# A nanobody against the helical face of ribosomal protein uS15

The nanobody covered a largely helical surface of small ribosomal subunit protein uS15 from Chloroherpeton thalassium. On one side, a glutamate sat among aliphatic side chains beside a loop; on the other, a helix presented basic residues, a leucine and a tyrosine.

Target sequence: MSITKEKKTELITRYGGAATNTGLPEVEIAIMTERINNLTEHLKVHKKDNHTRSGLLKLVGKRKRLLNYLTKVDVLRYRKIIAELNIRK

Starting nanobody: EVQLVESGGGLVQPGGSLTLSCAASGSLDDYFYVAWYRQAPGKKRELVAGIGITDLTNYADSVKGRFTISRDNAKNSVYLQMNSLRAEDTAVYYCAVGSMDSPRGHHWGQGTLVTVSS

Predicted starting complex, target first:
Amino acid sequence: MSITKEKKTELITRYGGAATNTGLPEVEIAIMTERINNLTEHLKVHKKDNHTRSGLLKLVGKRKRLLNYLTKVDVLRYRKIIAELNIRK
Amino acid sequence: EVQLVESGGGLVQPGGSLTLSCAASGSLDDYFYVAWYRQAPGKKRELVAGIGITDLTNYADSVKGRFTISRDNAKNSVYLQMNSLRAEDTAVYYCAVGSMDSPRGHHWGQGTLVTVSS
């Protein structure tokens, strides 16, 4: 499920500090989290959409890998982003 | 080890176009961010364009509207389409990646020279 341009700009500004500040793990994690949430809600209605479910699982794995990277780089940034995005450890 | 090979540089007249390519030895899925930087003589290296693992793109203000970054995961390659080139775009262009497996270092290619001159 795609994310609107306005939502992307909002997430970049919020987690990157400016509307054009990309290339930060926090921004990518925020975008993935929005996509994960949207796909999760979609699957509550479309329970037999196995193609989307497989895509959701891959996306969750990518986010976990990037979160693990952030833990190695700066644990305080990790703690902050999981709290702000309400991500379960 | 990660190896990045830039290509596509050359001499072009003002207003011309070039396409730069960056071929990676590993999977692009291992990078949370891939970017093009450039360095003109006597200046610091600056970000030109980047693309993240979510396909989110960003551009320096000086190139916005003229340059387009894209990637092709099947070919393990990232491209920079450069249009409406100007003399101030003359620089060595570098491909760089942010690897999720190497938090202490960036991986850079060797660079490709772009010269915009009459």

Every structure and binding outcome described here was computed, not measured. Numbering is sequential along each chain and follows no antibody scheme. Each step modified the incumbent, the best design so far, within its binding loops, CDR1 to CDR3.

## The flanks of the interface

Step 1 introduced p.Leu56Tyr in CDR2, where leucine had rested against target Lys8, Ile12 and Thr22. The model expected binding to fall. Tyrosine kept target Ile12 but exchanged the other partners for Val27, Glu28, Ile31 and a hydrogen bond to the Leu24 backbone. The ring probably fitted the leucine's niche poorly.

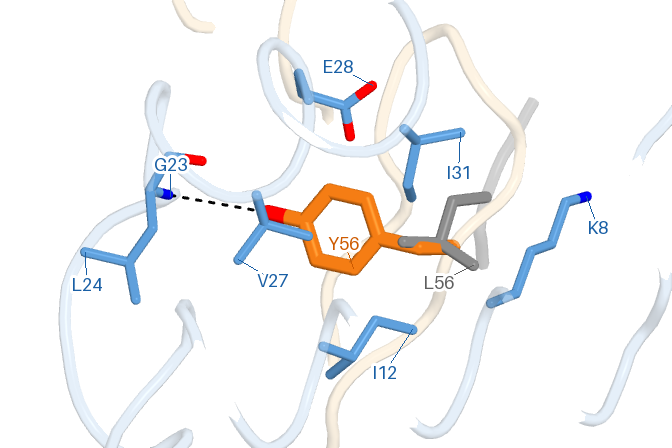
The p.Leu56Tyr site, with the old side chain gray, the new one orange and target residues, including Lys8, Ile12 and Glu28, blue. Each close-up shows one of several predicted models, with close polar atoms joined by dashes; the discussion ignores those that don't recur across predictions.

Step 2 made p.His106Pro at a CDR3 position without a persistent target contact. Predicted engagement improved, and this design became the incumbent. Proline had no steady partner either, so contacts did not explain the gain; its ring may have restrained the loop.

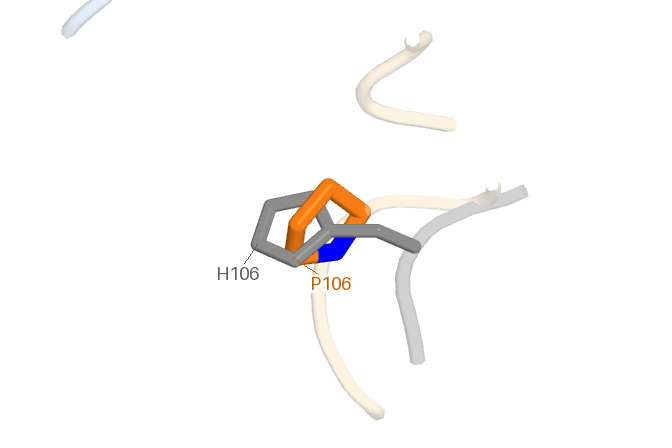
The p.His106Pro site, with no target residue near enough to draw.

Step 3 tested p.Pro103Thr in CDR3, where proline had grazed target Tyr69, Lys72 and Val73. In silico it looked neutral and was not kept. Threonine settled against target Lys72 and Val73, while binder Ile53 lost target Lys62, perhaps an even trade.

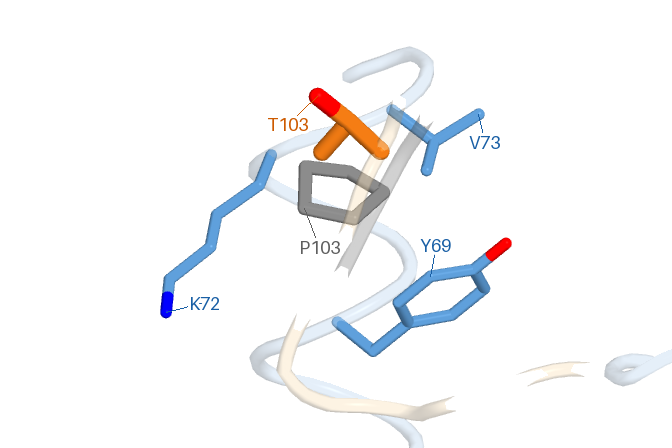
The p.Pro103Thr site beside target Tyr69, Lys72 and Val73.

## Around target Glu28 and Tyr69

Step 4 placed p.Ile53Thr in CDR2. Isoleucine had touched target Glu28 and Lys62, with a backbone hydrogen bond to the former. Binding was expected to hold, and the incumbent stayed. Threonine preserved these contacts and added a hydrogen bond to target Lys62, which may only have repaid the cost of displacing water.

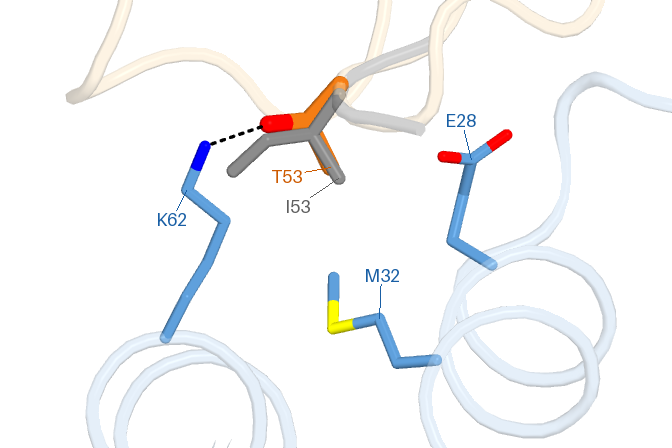
The p.Ile53Thr site with target Glu28, Met32 and Lys62.

Step 5 combined p.Tyr33Phe, p.Gly52Ser and p.Pro103Thr, one in each loop. Tyrosine had lain against target Thr22 and Gly23, glycine had brushed Glu28, and proline had skimmed Tyr69, Lys72 and Val73. Modelled engagement was reduced. Phenylalanine met target Gly16 and Thr22, serine hydrogen-bonded to Glu28, and threonine touched Val73. Binder Phe32 lost target Pro25, and binder Ile53 its backbone bond, suggesting a shifted pose attributable to no single substitution.

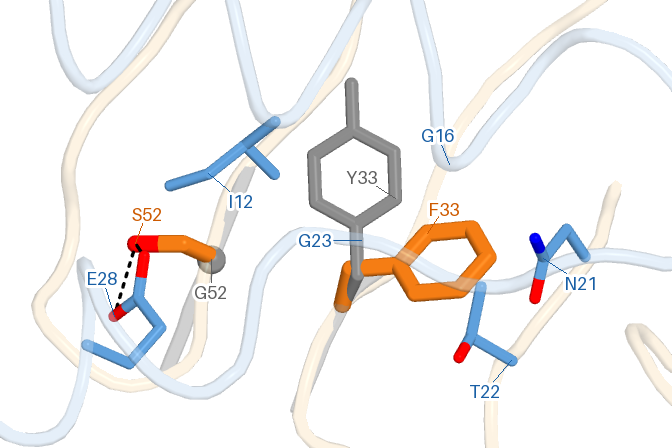
The p.Tyr33Phe and p.Gly52Ser sites near target Gly16, Thr22 and Glu28, with the old binder overlaid on the new pose.

Step 6 joined p.Tyr33Phe and p.Pro103Thr to p.Ser102Tyr, at a CDR3 serine that had grazed target Tyr69. Computationally, this was a large downgrade. No reliable pose emerged, leaving the cause open, although both combinations containing p.Tyr33Phe had fared poorly.

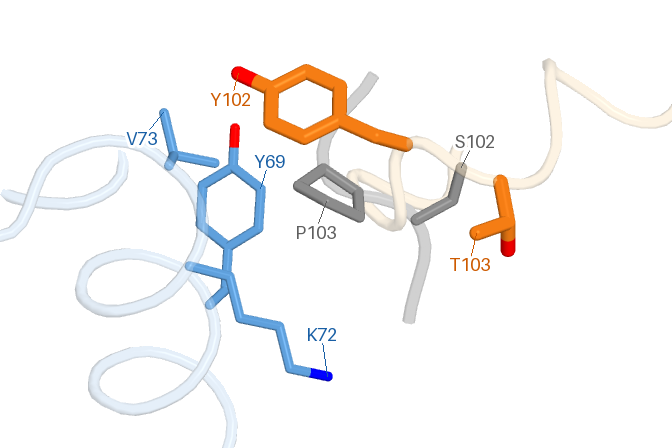
The p.Ser102Tyr and p.Pro103Thr sites with target Tyr69, Lys72 and Val73.

Step 7 changed that serine alone, through p.Ser102Met. The model expected similar binding, and the incumbent remained. Methionine found no lasting partner, suggesting a peripheral position, and binder Asn58 lost its hydrogen bond to target Thr22.

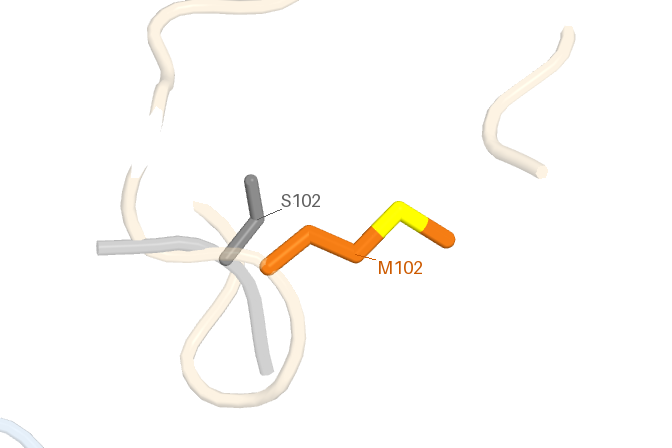
The p.Ser102Met site, with no target residue within drawing distance.

Step 8 brought together p.Asp29Glu, p.Thr54Gln and p.Pro103Trp. The CDR1 aspartate had formed a salt bridge with target Lys62 and a backbone hydrogen bond to Arg65. The CDR2 threonine had bonded to target Glu28 and Arg35 through its backbone and to Glu28 through its hydroxyl, while touching Ile31; the proline had made only its glancing contacts. Predicted engagement dropped sharply, and the binder could not be placed confidently. Glutamine may have overreached threonine's short bonding geometry, but all three side chains had grown.

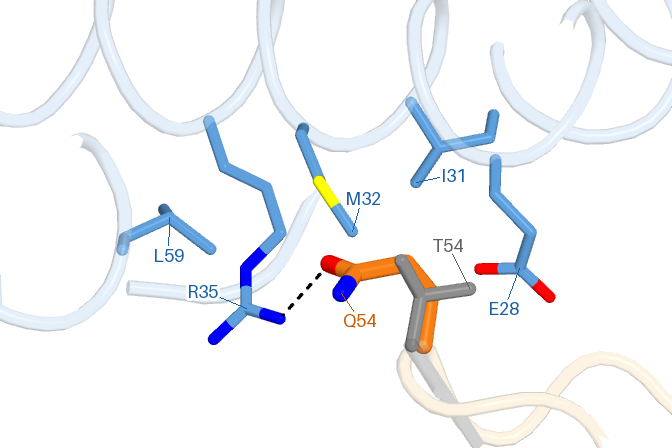
The p.Thr54Gln site among target Glu28, Ile31, Met32 and Arg35.

Step 9 combined p.Phe32Leu, p.Ile53Asn and p.Thr54Gln. The CDR1 phenylalanine had nestled against target Pro25, Leu66 and Tyr69, while the other two residues had held Glu28. In silico the design looked far worse and gave no dependable pose. Hydrophobic packing and hydrogen bonding may both have suffered; p.Thr54Gln, shared with the preceding step, was suspect but was not isolated.

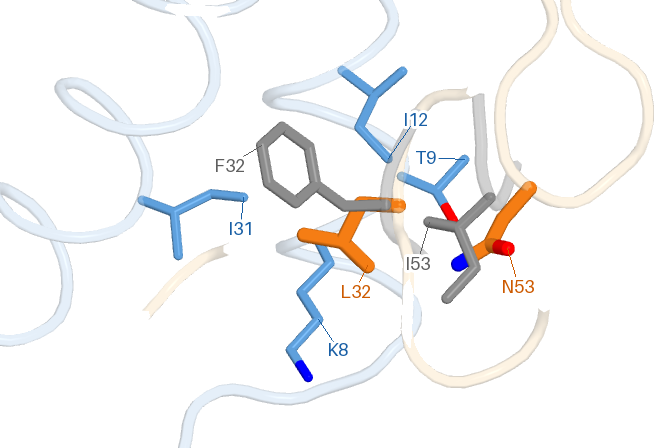
The p.Phe32Leu and p.Ile53Asn sites with target Lys8, Thr9, Ile12 and Ile31, the old binder overlaid on the new pose.

## The target loop and the basic helix

Step 10 introduced p.Thr57Leu in CDR2 with p.Gly98Arg and p.Pro103Thr in CDR3. The first two positions had lacked steady partners, and proline had only skimmed the helix. The model expected binding to rise, and all three substitutions entered the incumbent. Leucine brushed target Thr22, arginine just reached Tyr69, and threonine lay against Lys72 and Val73. Since p.Pro103Thr alone had been neutral, the gain probably required at least one companion.

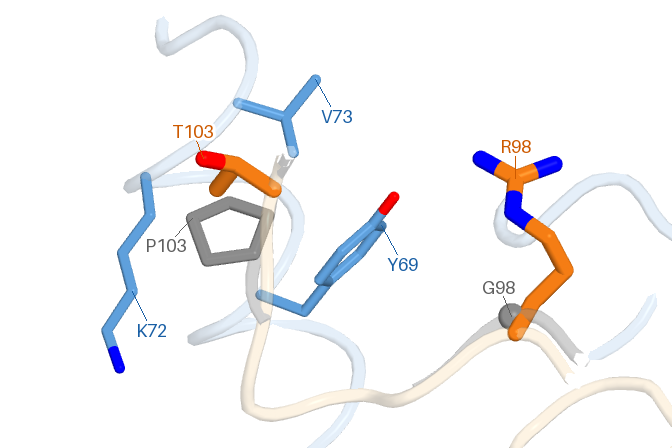
The p.Pro103Thr and p.Gly98Arg sites beside target Tyr69, Lys72 and Val73.

Step 11 made p.Asn58Leu in CDR2, replacing an amide hydrogen-bonded to target Thr22. Computed engagement declined. Leucine only grazed target Ala19 and Thr20, apparently gaining too little in this setting to offset the lost polar contact.

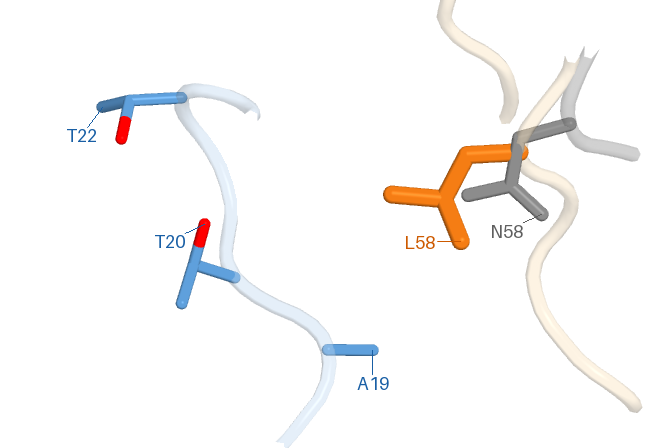
The p.Asn58Leu site near target Ala19, Thr20 and Thr22.

Step 12 tested p.Gly52His, where glycine had lightly touched target Glu28. The calculation indicated a severe downgrade. Histidine contacted target Gly23 and hydrogen-bonded to Glu28, but binder Tyr33, Ile53 and Leu56 each lost a packing contact. Its ring probably crowded these neighbours.

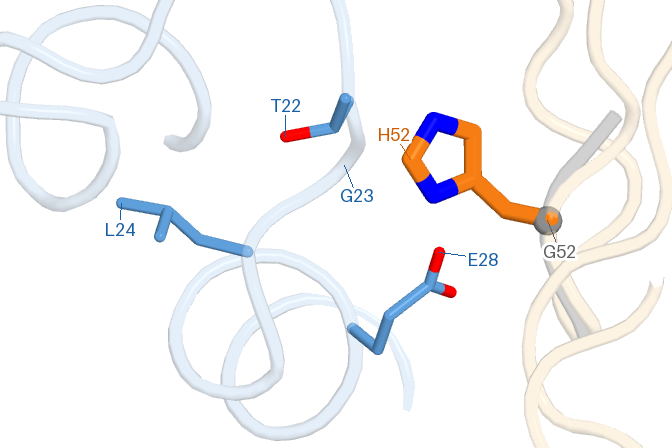
The p.Gly52His site with target Thr22, Gly23, Leu24 and Glu28.

Step 13 placed p.Met100Trp in CDR3, where methionine had lain along target Arg65 and Leu66. Binding was expected to weaken. Tryptophan added target Lys62, but binder Asp30 lost its salt bridge to target Arg65, and binder Phe32 left target Pro25. The rigid indole seemingly displaced what a flexible chain had accommodated.

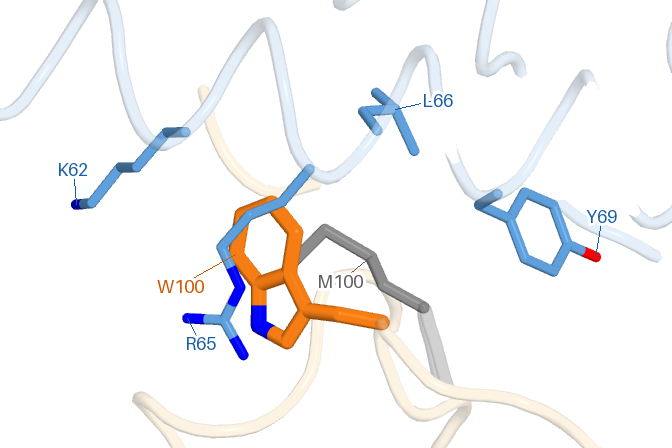
The p.Met100Trp site against target Lys62, Arg65, Leu66 and Tyr69.

Step 14 combined p.Tyr33Leu, p.Asn58Leu and p.Ser102Asp, at positions that had contacted target Gly23, Thr22 and, faintly, Tyr69, respectively. Predicted engagement was comparable, and the incumbent stood. Both leucines met target Leu24, the first also touching Asn21, while aspartate grazed Tyr69. A small hydrophobic cluster may have offset the penalty of p.Asn58Leu alone.

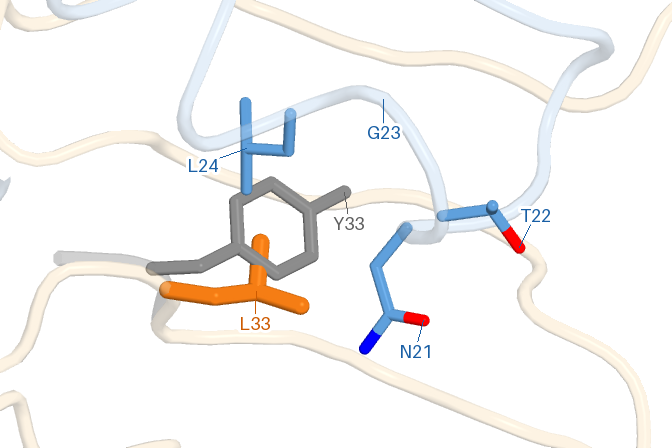
The p.Tyr33Leu site beside target Asn21, Thr22, Gly23 and Leu24.

## Small residues facing the helices

Step 15 introduced p.Ser99Phe in CDR3, where serine had scarcely reached target Tyr69. In silico it looked like a downgrade. Phenylalanine made no firmer contact, and binder Thr54 lost both target Met32 and its backbone bond to Arg35, suggesting that the added bulk disturbed CDR2 indirectly.

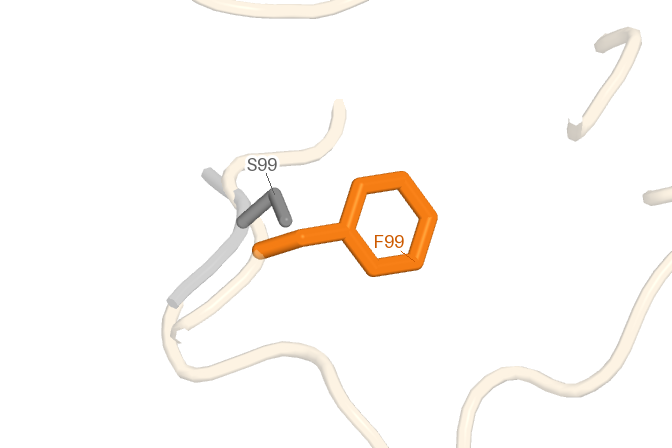
The p.Ser99Phe site, with no target residue close enough to show.

Step 16 made p.Gly52Ser alone, at the glycine bordering target Glu28. The model expected binding to rise slightly, and the substitution was kept. Serine packed against and hydrogen-bonded to that glutamate; binder Asp29 gained a salt bridge to target Lys62, while binder Ile53 traded that lysine for target Met32. A small hydroxyl apparently fitted where histidine had not, although it had not rescued the combination in step 5.

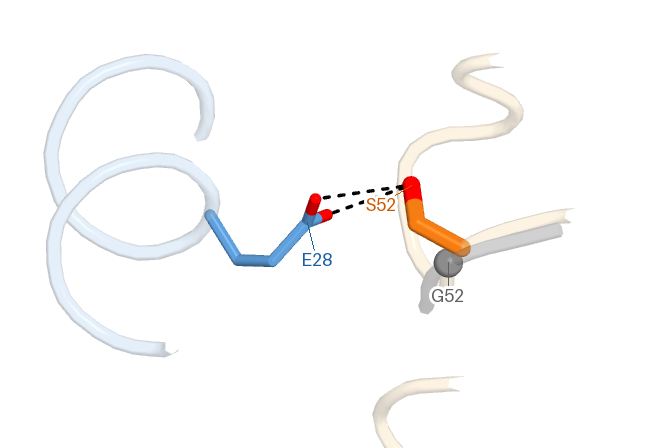
The p.Gly52Ser site with target Glu28.

## The assembled interface

The best design carried p.Gly52Ser, p.Thr57Leu, p.Gly98Arg, p.Pro103Thr and p.His106Pro. It was predicted to bind far better than the starting nanobody, with moderate confidence in the modelled interface.

Final nanobody: EVQLVESGGGLVQPGGSLTLSCAASGSLDDYFYVAWYRQAPGKKRELVAGISITDLLNYADSVKGRFTISRDNAKNSVYLQMNSLRAEDTAVYYCAVRSMDSTRGPHWGQGTLVTVSS

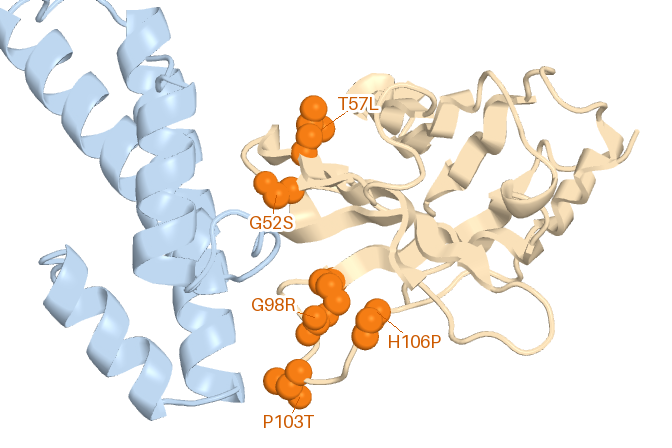
The final complex, with the target pale blue, the binder pale orange and side chains differing from the start as orange spheres.

The predictions favored compact hydroxyl residues, binder Ser52 and Thr54, around target Glu28, with binder Leu56 on the neighbouring aliphatic patch. Target Lys62 and Arg65 were matched by acidic binder Asp29, Asp30 and Asp101, while the binder's aromatic Phe32 and flexible Met100 covered target Leu66. At the edge, binder Arg98 hydrogen-bonded to target Tyr69 in the final model, and binder Thr103 met target Lys72 and Val73, though their benefit was seen only jointly with binder Leu57. Proline was favored at binder position 106 without steady contact.

The predictions disfavored large rings at binder positions 52, 56, 99 and 100, leucine at 58 on its own, and the combinations containing phenylalanine at 33 or glutamine at 54. On this surface, an added contact seldom paid when its bulk unsettled those already in place.